User: Which surface of this integron cassette protein, a VCH-CASS1 domain-containing protein from Pseudomonadota, does the nanobody cover?

Target: MAITAKDVEELHTYAEGVMGRADHHAGKVKGIALALLGGIIWRGEPDTIRIRRFAGSPANMLWVNIGGKTYVFAYNHTAEKIEIRDRTQTGAVLHSFDDANTAADIEAAFRAL

Starting nanobody: EVQLVESGGGVVQPGGSLRLSCAASGFTIRNNTLYWYRQAAGIERELIASISITGSTYYVDSVKGRFTISRDNSENTMYLQMNSLRAEDTGLYYCAADDWEKIDDDDYSYWGQGTLVTVSS

Advisor: It covers target strand residues W63 to N65, K69 and T70, plus loops around E45 to R53, G68 and R87 to Q89. Numbering is sequential along each chain, not an antibody scheme. All structures and binding changes here are computed, with no confirming measurement. Each trial is compared with the template, the best design so far.

User: Binder Y58 rests on target G68 and K69, and binder D104 grazes target R52 and R53. What's the binding outcome of Y58D/D104G?

Advisor: A large predicted reduction, with no reliable pose. Losing the aromatic ring or loosening CDR3 could be responsible.

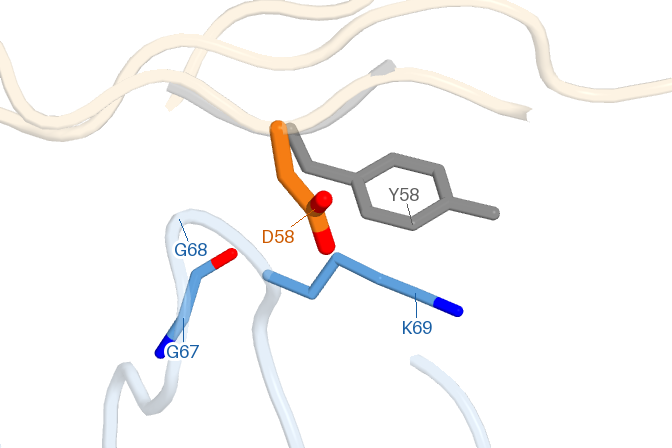
Y58D overlaid on the template's pose near target G67, G68 and K69, with the old side chain gray, the new orange and the target blue. The close-ups each come from a single predicted structure, whose polar contacts are dashed; a bond that most other predictions lack is treated as absent in the text.

User: In CDR2, I51 skims target G68, and I53 skims target T48 and N65. Does I51L/I53L bind more poorly, as my colleague thinks?

Advisor: No, it is predicted to bind more strongly, and becomes the template. L53 settles against target T48 and hydrogen-bonds to N65 through its backbone, while L51 stays peripheral. The closer fit may outweigh binder T33's lost hydrogen bonds to target N65 and T70.

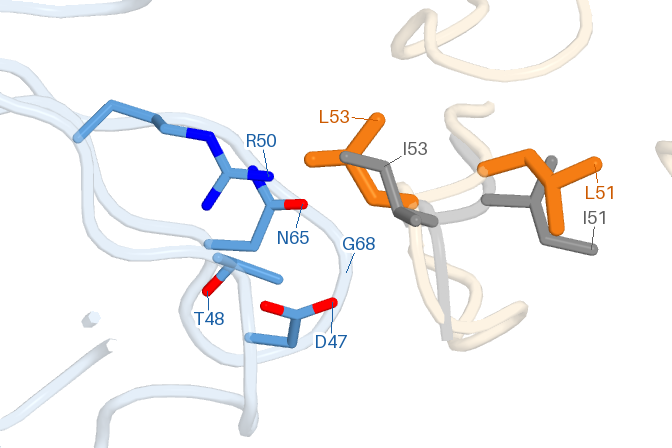
I51L/I53L near target T48, N65 and G68.

User: Binder T54 hydrogen-bonds to target E45. Binder D105's backbone and D106's charge hold target R52, and D106's backbone bonds to target Q89. Does T54R/D105S/D106W hurt binding?

Advisor: No, it helps in the prediction, and all three mutations carry forward. R54 forms a salt bridge with target D47, S105 keeps the backbone bond, and W106 lies against target Q89. Their contributions cannot be separated.

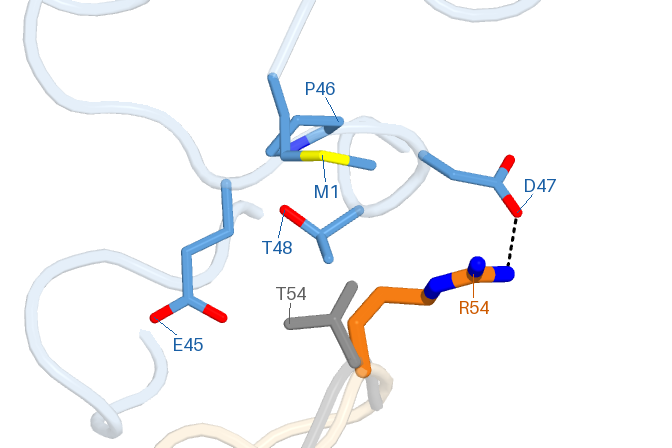
T54R near target E45, P46 and D47.

User: In CDR3, D98 forms a salt bridge with target R87, and D104 brushes target I51 to R53. Would you keep D98G/D104I or drop it?

Advisor: Drop it; predicted binding suffers badly. No dependable pose emerges, plausibly because target R87 loses its charge partner.

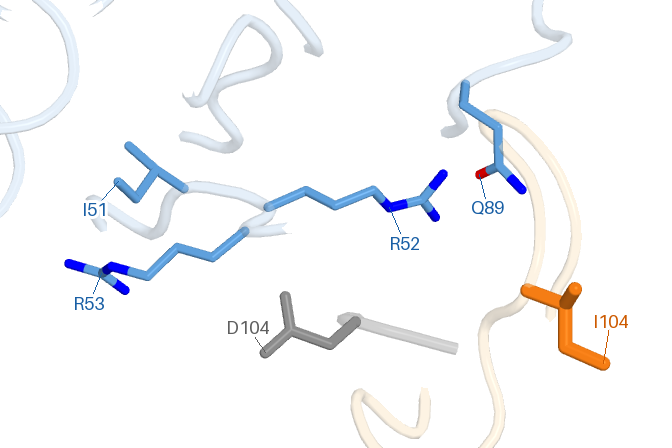
D104I overlaid on the template's pose near target I51, R52 and R53.

User: Binder S56 hydrogen-bonds to target E45, and binder Y58 covers target G68 and K69. What comes of S56K/Y58F?

Advisor: No meaningful predicted shift, so the template stays. K56 lies along target E45, G67 and G68. F58 keeps the ring's contacts, suggesting the hydroxyl is dispensable.

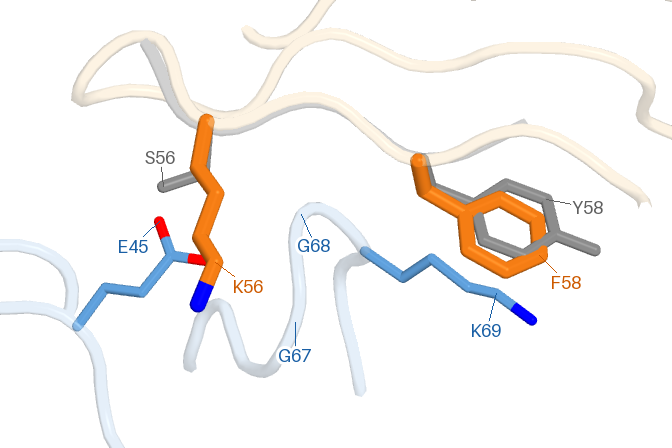
S56K/Y58F near target E45, G67, G68 and K69.

User: CDR1's Y35 hydrogen-bonds to target T70 and leans on R87. Binder D104 grazes target I51 to R53, and binder S109 grazes target R87 and T88. My colleague expects Y35W/D104N/S109A to weaken binding. Do you agree?

Advisor: Yes, predicted binding falls sharply, leaving no credible pose. Tryptophan may be too bulky for the tyrosine's place, though the other mutations could contribute.

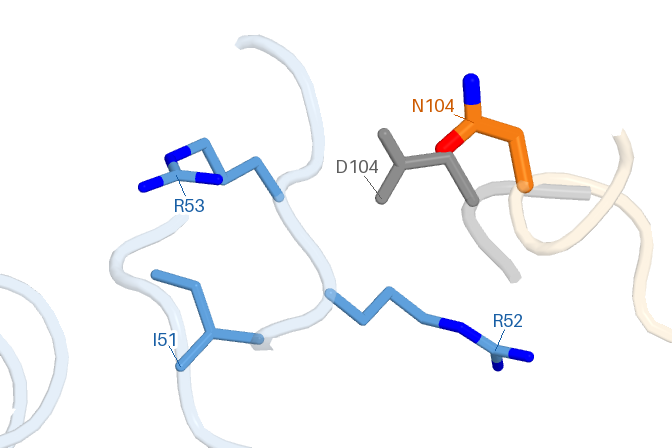
D104N overlaid on the template's pose near target I51, R52 and R53.

User: In CDR2, L53 contacts target T48 and N65, R54 pairs with target D47, and S56 bonds to target E45. Does L53I/R54T/S56R hurt?

Advisor: Yes, it hurts predicted binding. I53 keeps both contacts, T54 hydrogen-bonds to target E45, and R56 only rests against that glutamate. Losing the salt bridge or reshaping residue 53 might matter, but the contacts don't settle it.

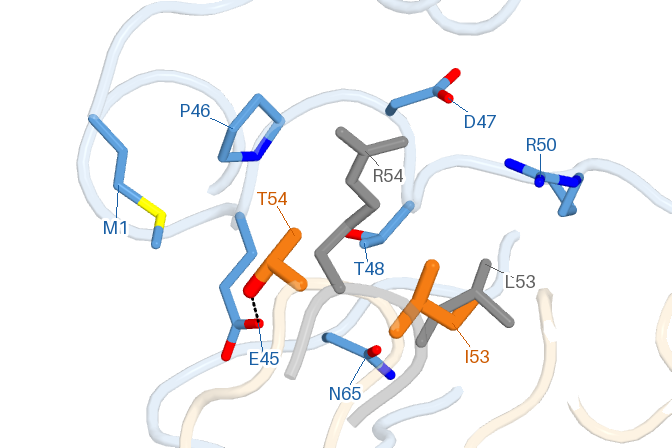
L53I/R54T near target E45, D47, T48 and N65.

User: Binder L53 meets target T48 and N65, and binder D98 pairs with target R87. Keep or drop L53F/D98G?

Advisor: Drop it; modelled binding is far poorer, with no trustworthy pose. This second setback involving D98G points toward the salt bridge, although phenylalanine may also crowd its site.

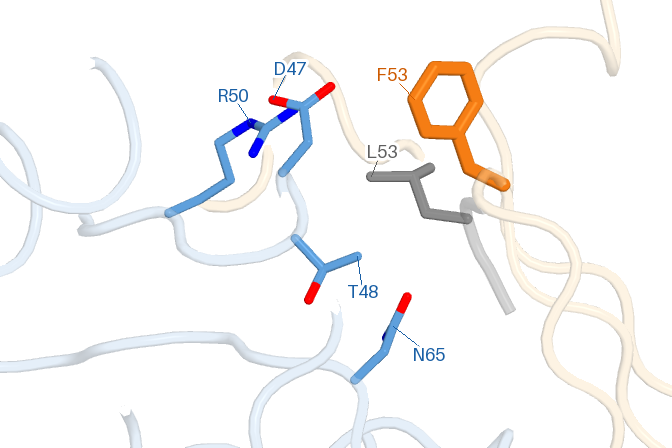
L53F overlaid on the template's pose near target T48, R50 and N65.

User: What's the outcome of L53I/R54S/S56R, again changing the CDR2 residues that touch target T48, N65, D47 and E45?

Advisor: A predicted reduction. I53 keeps its backbone bond to target N65 but leaves T48, while S54 bonds to target E45 and R56 lies against it. Both weaker triple mutants in CDR2 share L53I/S56R, making that pair a suspect.

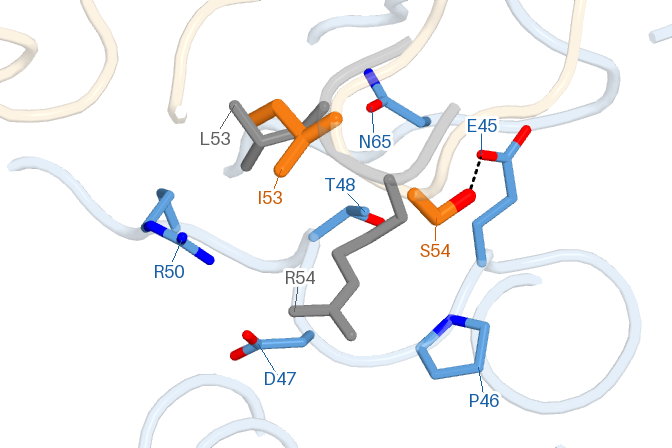
L53I/R54S near target E45, D47, T48 and N65.

User: Binder S52 hydrogen-bonds to target E45 and nestles against N65 and G68, while binder Y58 covers target G68 and K69. Is S52T/Y58F weaker, as my colleague suspects?

Advisor: Yes, far weaker by prediction, and no pose is convincing. Since Y58F is tolerated alongside S56K, threonine's extra methyl probably crowds a tight spot.

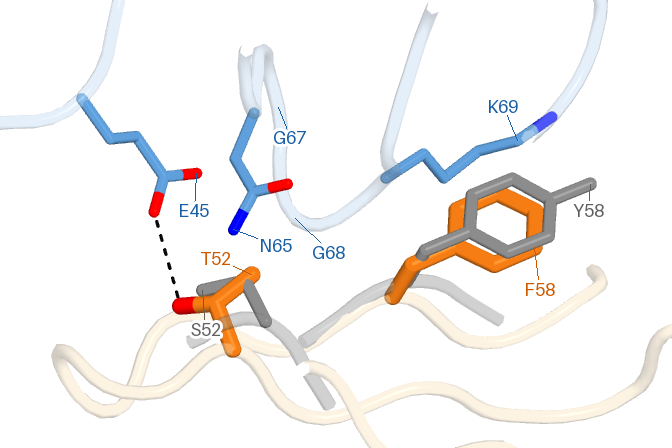
S52T/Y58F near target E45, N65, G68 and K69.

User: CDR3's W100 spans target T48, R50, W63, V64, N65 and T70. Binder L53 meets target T48 and N65, and binder S109 skims target R87 and T88. Does L53T/W100I/S109V hurt?

Advisor: Yes, predicted binding suffers greatly, without a reliable pose. Isoleucine probably cannot replace the broad indole ring, though three mutations share the blame.

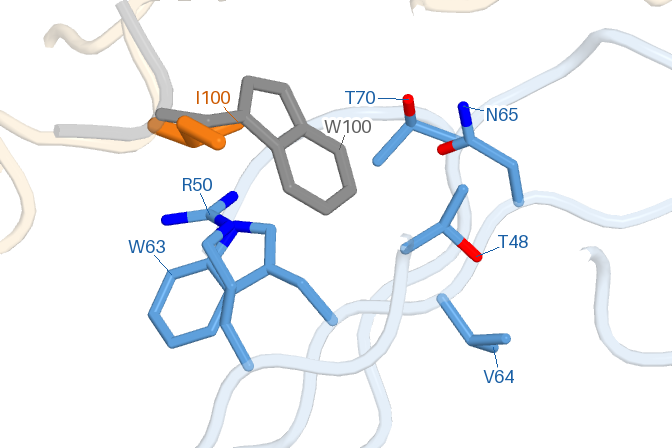
W100I near target T48, R50, W63 and N65.

User: Binder R54 pairs with target D47, and binder S56 bonds to target E45. Would you keep R54S/S56K?

Advisor: Keep it; predicted binding improves, making this the template. S54 hydrogen-bonds to target E45, K56 stretches along target E45, G67 and G68, and binder D104 gains contact with target R53. A hydroxyl plus a nearby positive charge may suit the glutamate, and the D47 salt bridge appears dispensable.

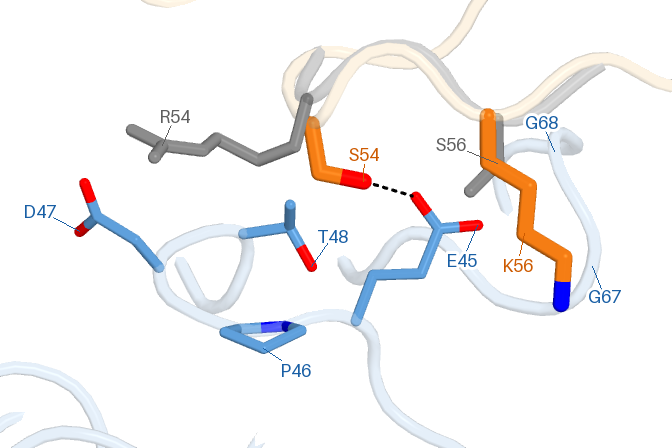
R54S/S56K near target E45, D47, G67 and G68.

User: Binder W100 fills the patch around target W63, while binder W106 rests on target R52 and Q89 and bonds to the latter through its backbone. What does W100I/W106D do?

Advisor: It brings a large predicted reduction. I100 reaches only target T48 and R50, and binder K56 and Y58 lose target G68. D106 gains a salt bridge to target R52 and bonds to Q89, so the missing indole at 100 is the likelier cause.

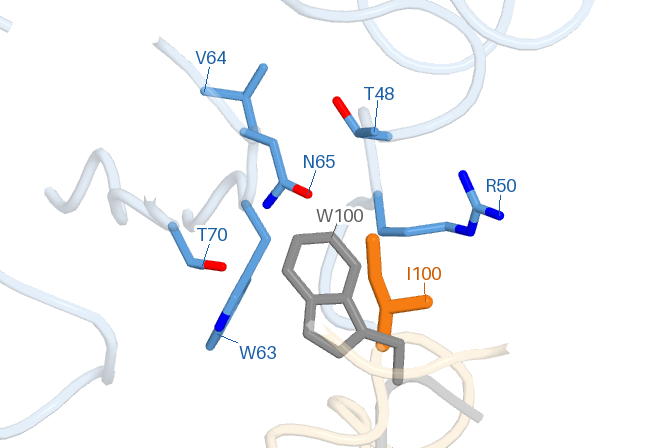
W100I near target T48, R50, W63 and T70.

User: Binder K56 lines target E45, G67 and G68, and binder D98 pairs with target R87. My colleague thinks K56R/D98H binds more poorly. Your opinion?

Advisor: The prediction agrees, by a wide margin, and offers no dependable pose. Histidine lacks the negative charge that target R87 seems to favor.

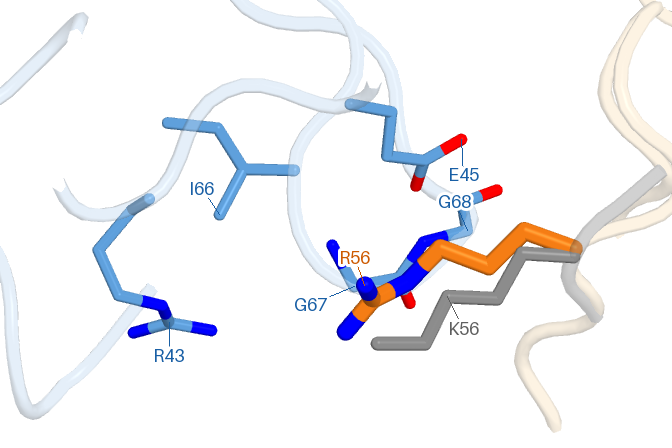
K56R overlaid on the template's pose near target E45, G67 and G68.

User: Binder W100 covers the patch around target W63, and binder S109 brushes target R87 and T88. Does W100Q/S109H hurt?

Advisor: Yes, computed binding drops steeply, and the pose is uncertain. Flexible, polar glutamine is probably a poor substitute for a large, flat ring.

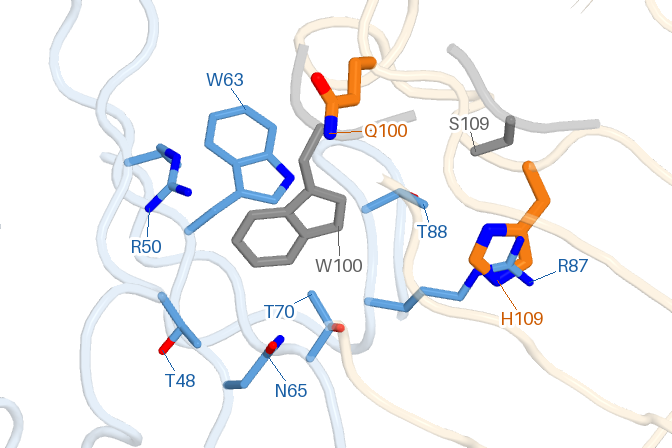
W100Q/S109H overlaid on the template's pose near target R50, W63, R87 and T88.

User: Binder S54 bonds to target E45, binder K56 lines target E45, G67 and G68, and binder W106 meets target R52 and Q89. Keep or drop S54T/K56R/W106D?

Advisor: Either way; predicted binding hardly shifts, and the template stays. T54 keeps the hydrogen bond, R56 touches only target E45, and D106 pairs with target R52 and bonds to Q89. This tolerance suggests that L53I, W100I and D98H matter more in the earlier losses than their companion mutations.

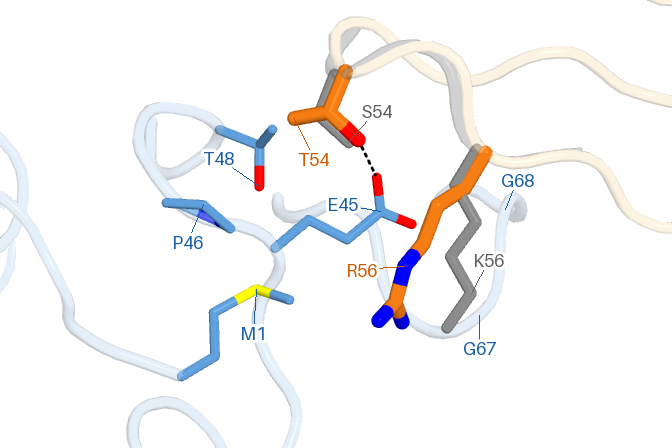
S54T/K56R near target E45, G67 and G68.

User: Binder S52 and K56 both contact target E45 and G68, and binder D98 pairs with target R87. What's the outcome of S52Y/K56S/D98E?

Advisor: A large predicted reduction, with no credible pose. Tyrosine may overfill the serine's site, and the longer glutamate may misplace its charge.

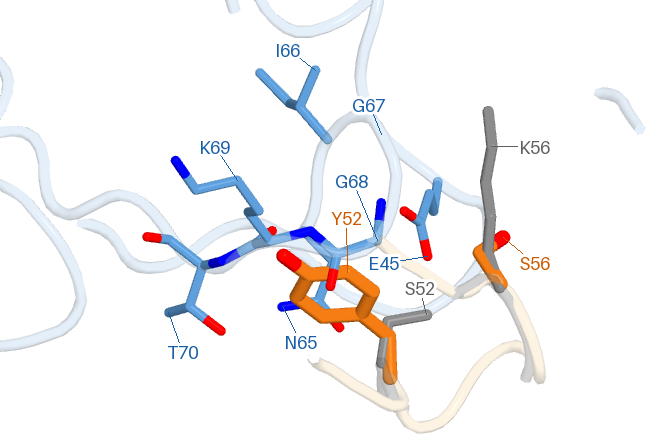
S52Y/K56S overlaid on the template's pose near target E45, N65 and G68.

User: Which design ranks highest?

Advisor: The one carrying I51L/I53L/T54S/S56K/D105S/D106W. Its predicted binding is far better than the start's, with moderate confidence in the interface.

Final design: EVQLVESGGGVVQPGGSLRLSCAASGFTIRNNTLYWYRQAAGIERELIASLSLSGKTYYVDSVKGRFTISRDNSENTMYLQMNSLRAEDTGLYYCAADDWEKIDSWDYSYWGQGTLVTVSS

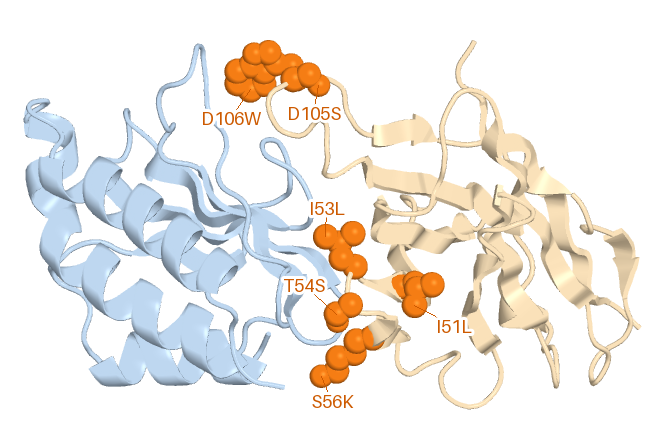
The final complex, with the target pale blue, the binder pale orange and side chains differing from the start as orange spheres.

User: What does this target want from a binder?

Advisor: The predictions favor a broad aromatic at binder 100, with tryptophan covering the strands around target W63. They also favor binder D98 opposite target R87, supported by binder Y35 and Y37. CDR2 does best with a small serine at 52, leucine at 53, a small hydroxyl at 54 and lysine at 56 beside target E45, and an aromatic at 58 over target G68 and K69. Binder 105 holds target R52 through its backbone, and 106 appears to accept either tryptophan or aspartate.

The predictions argue against shrinking binder W100, replacing D98, enlarging S52 or Y35, or putting an acid at 58. These preferences are inferences, since every trial combines mutations.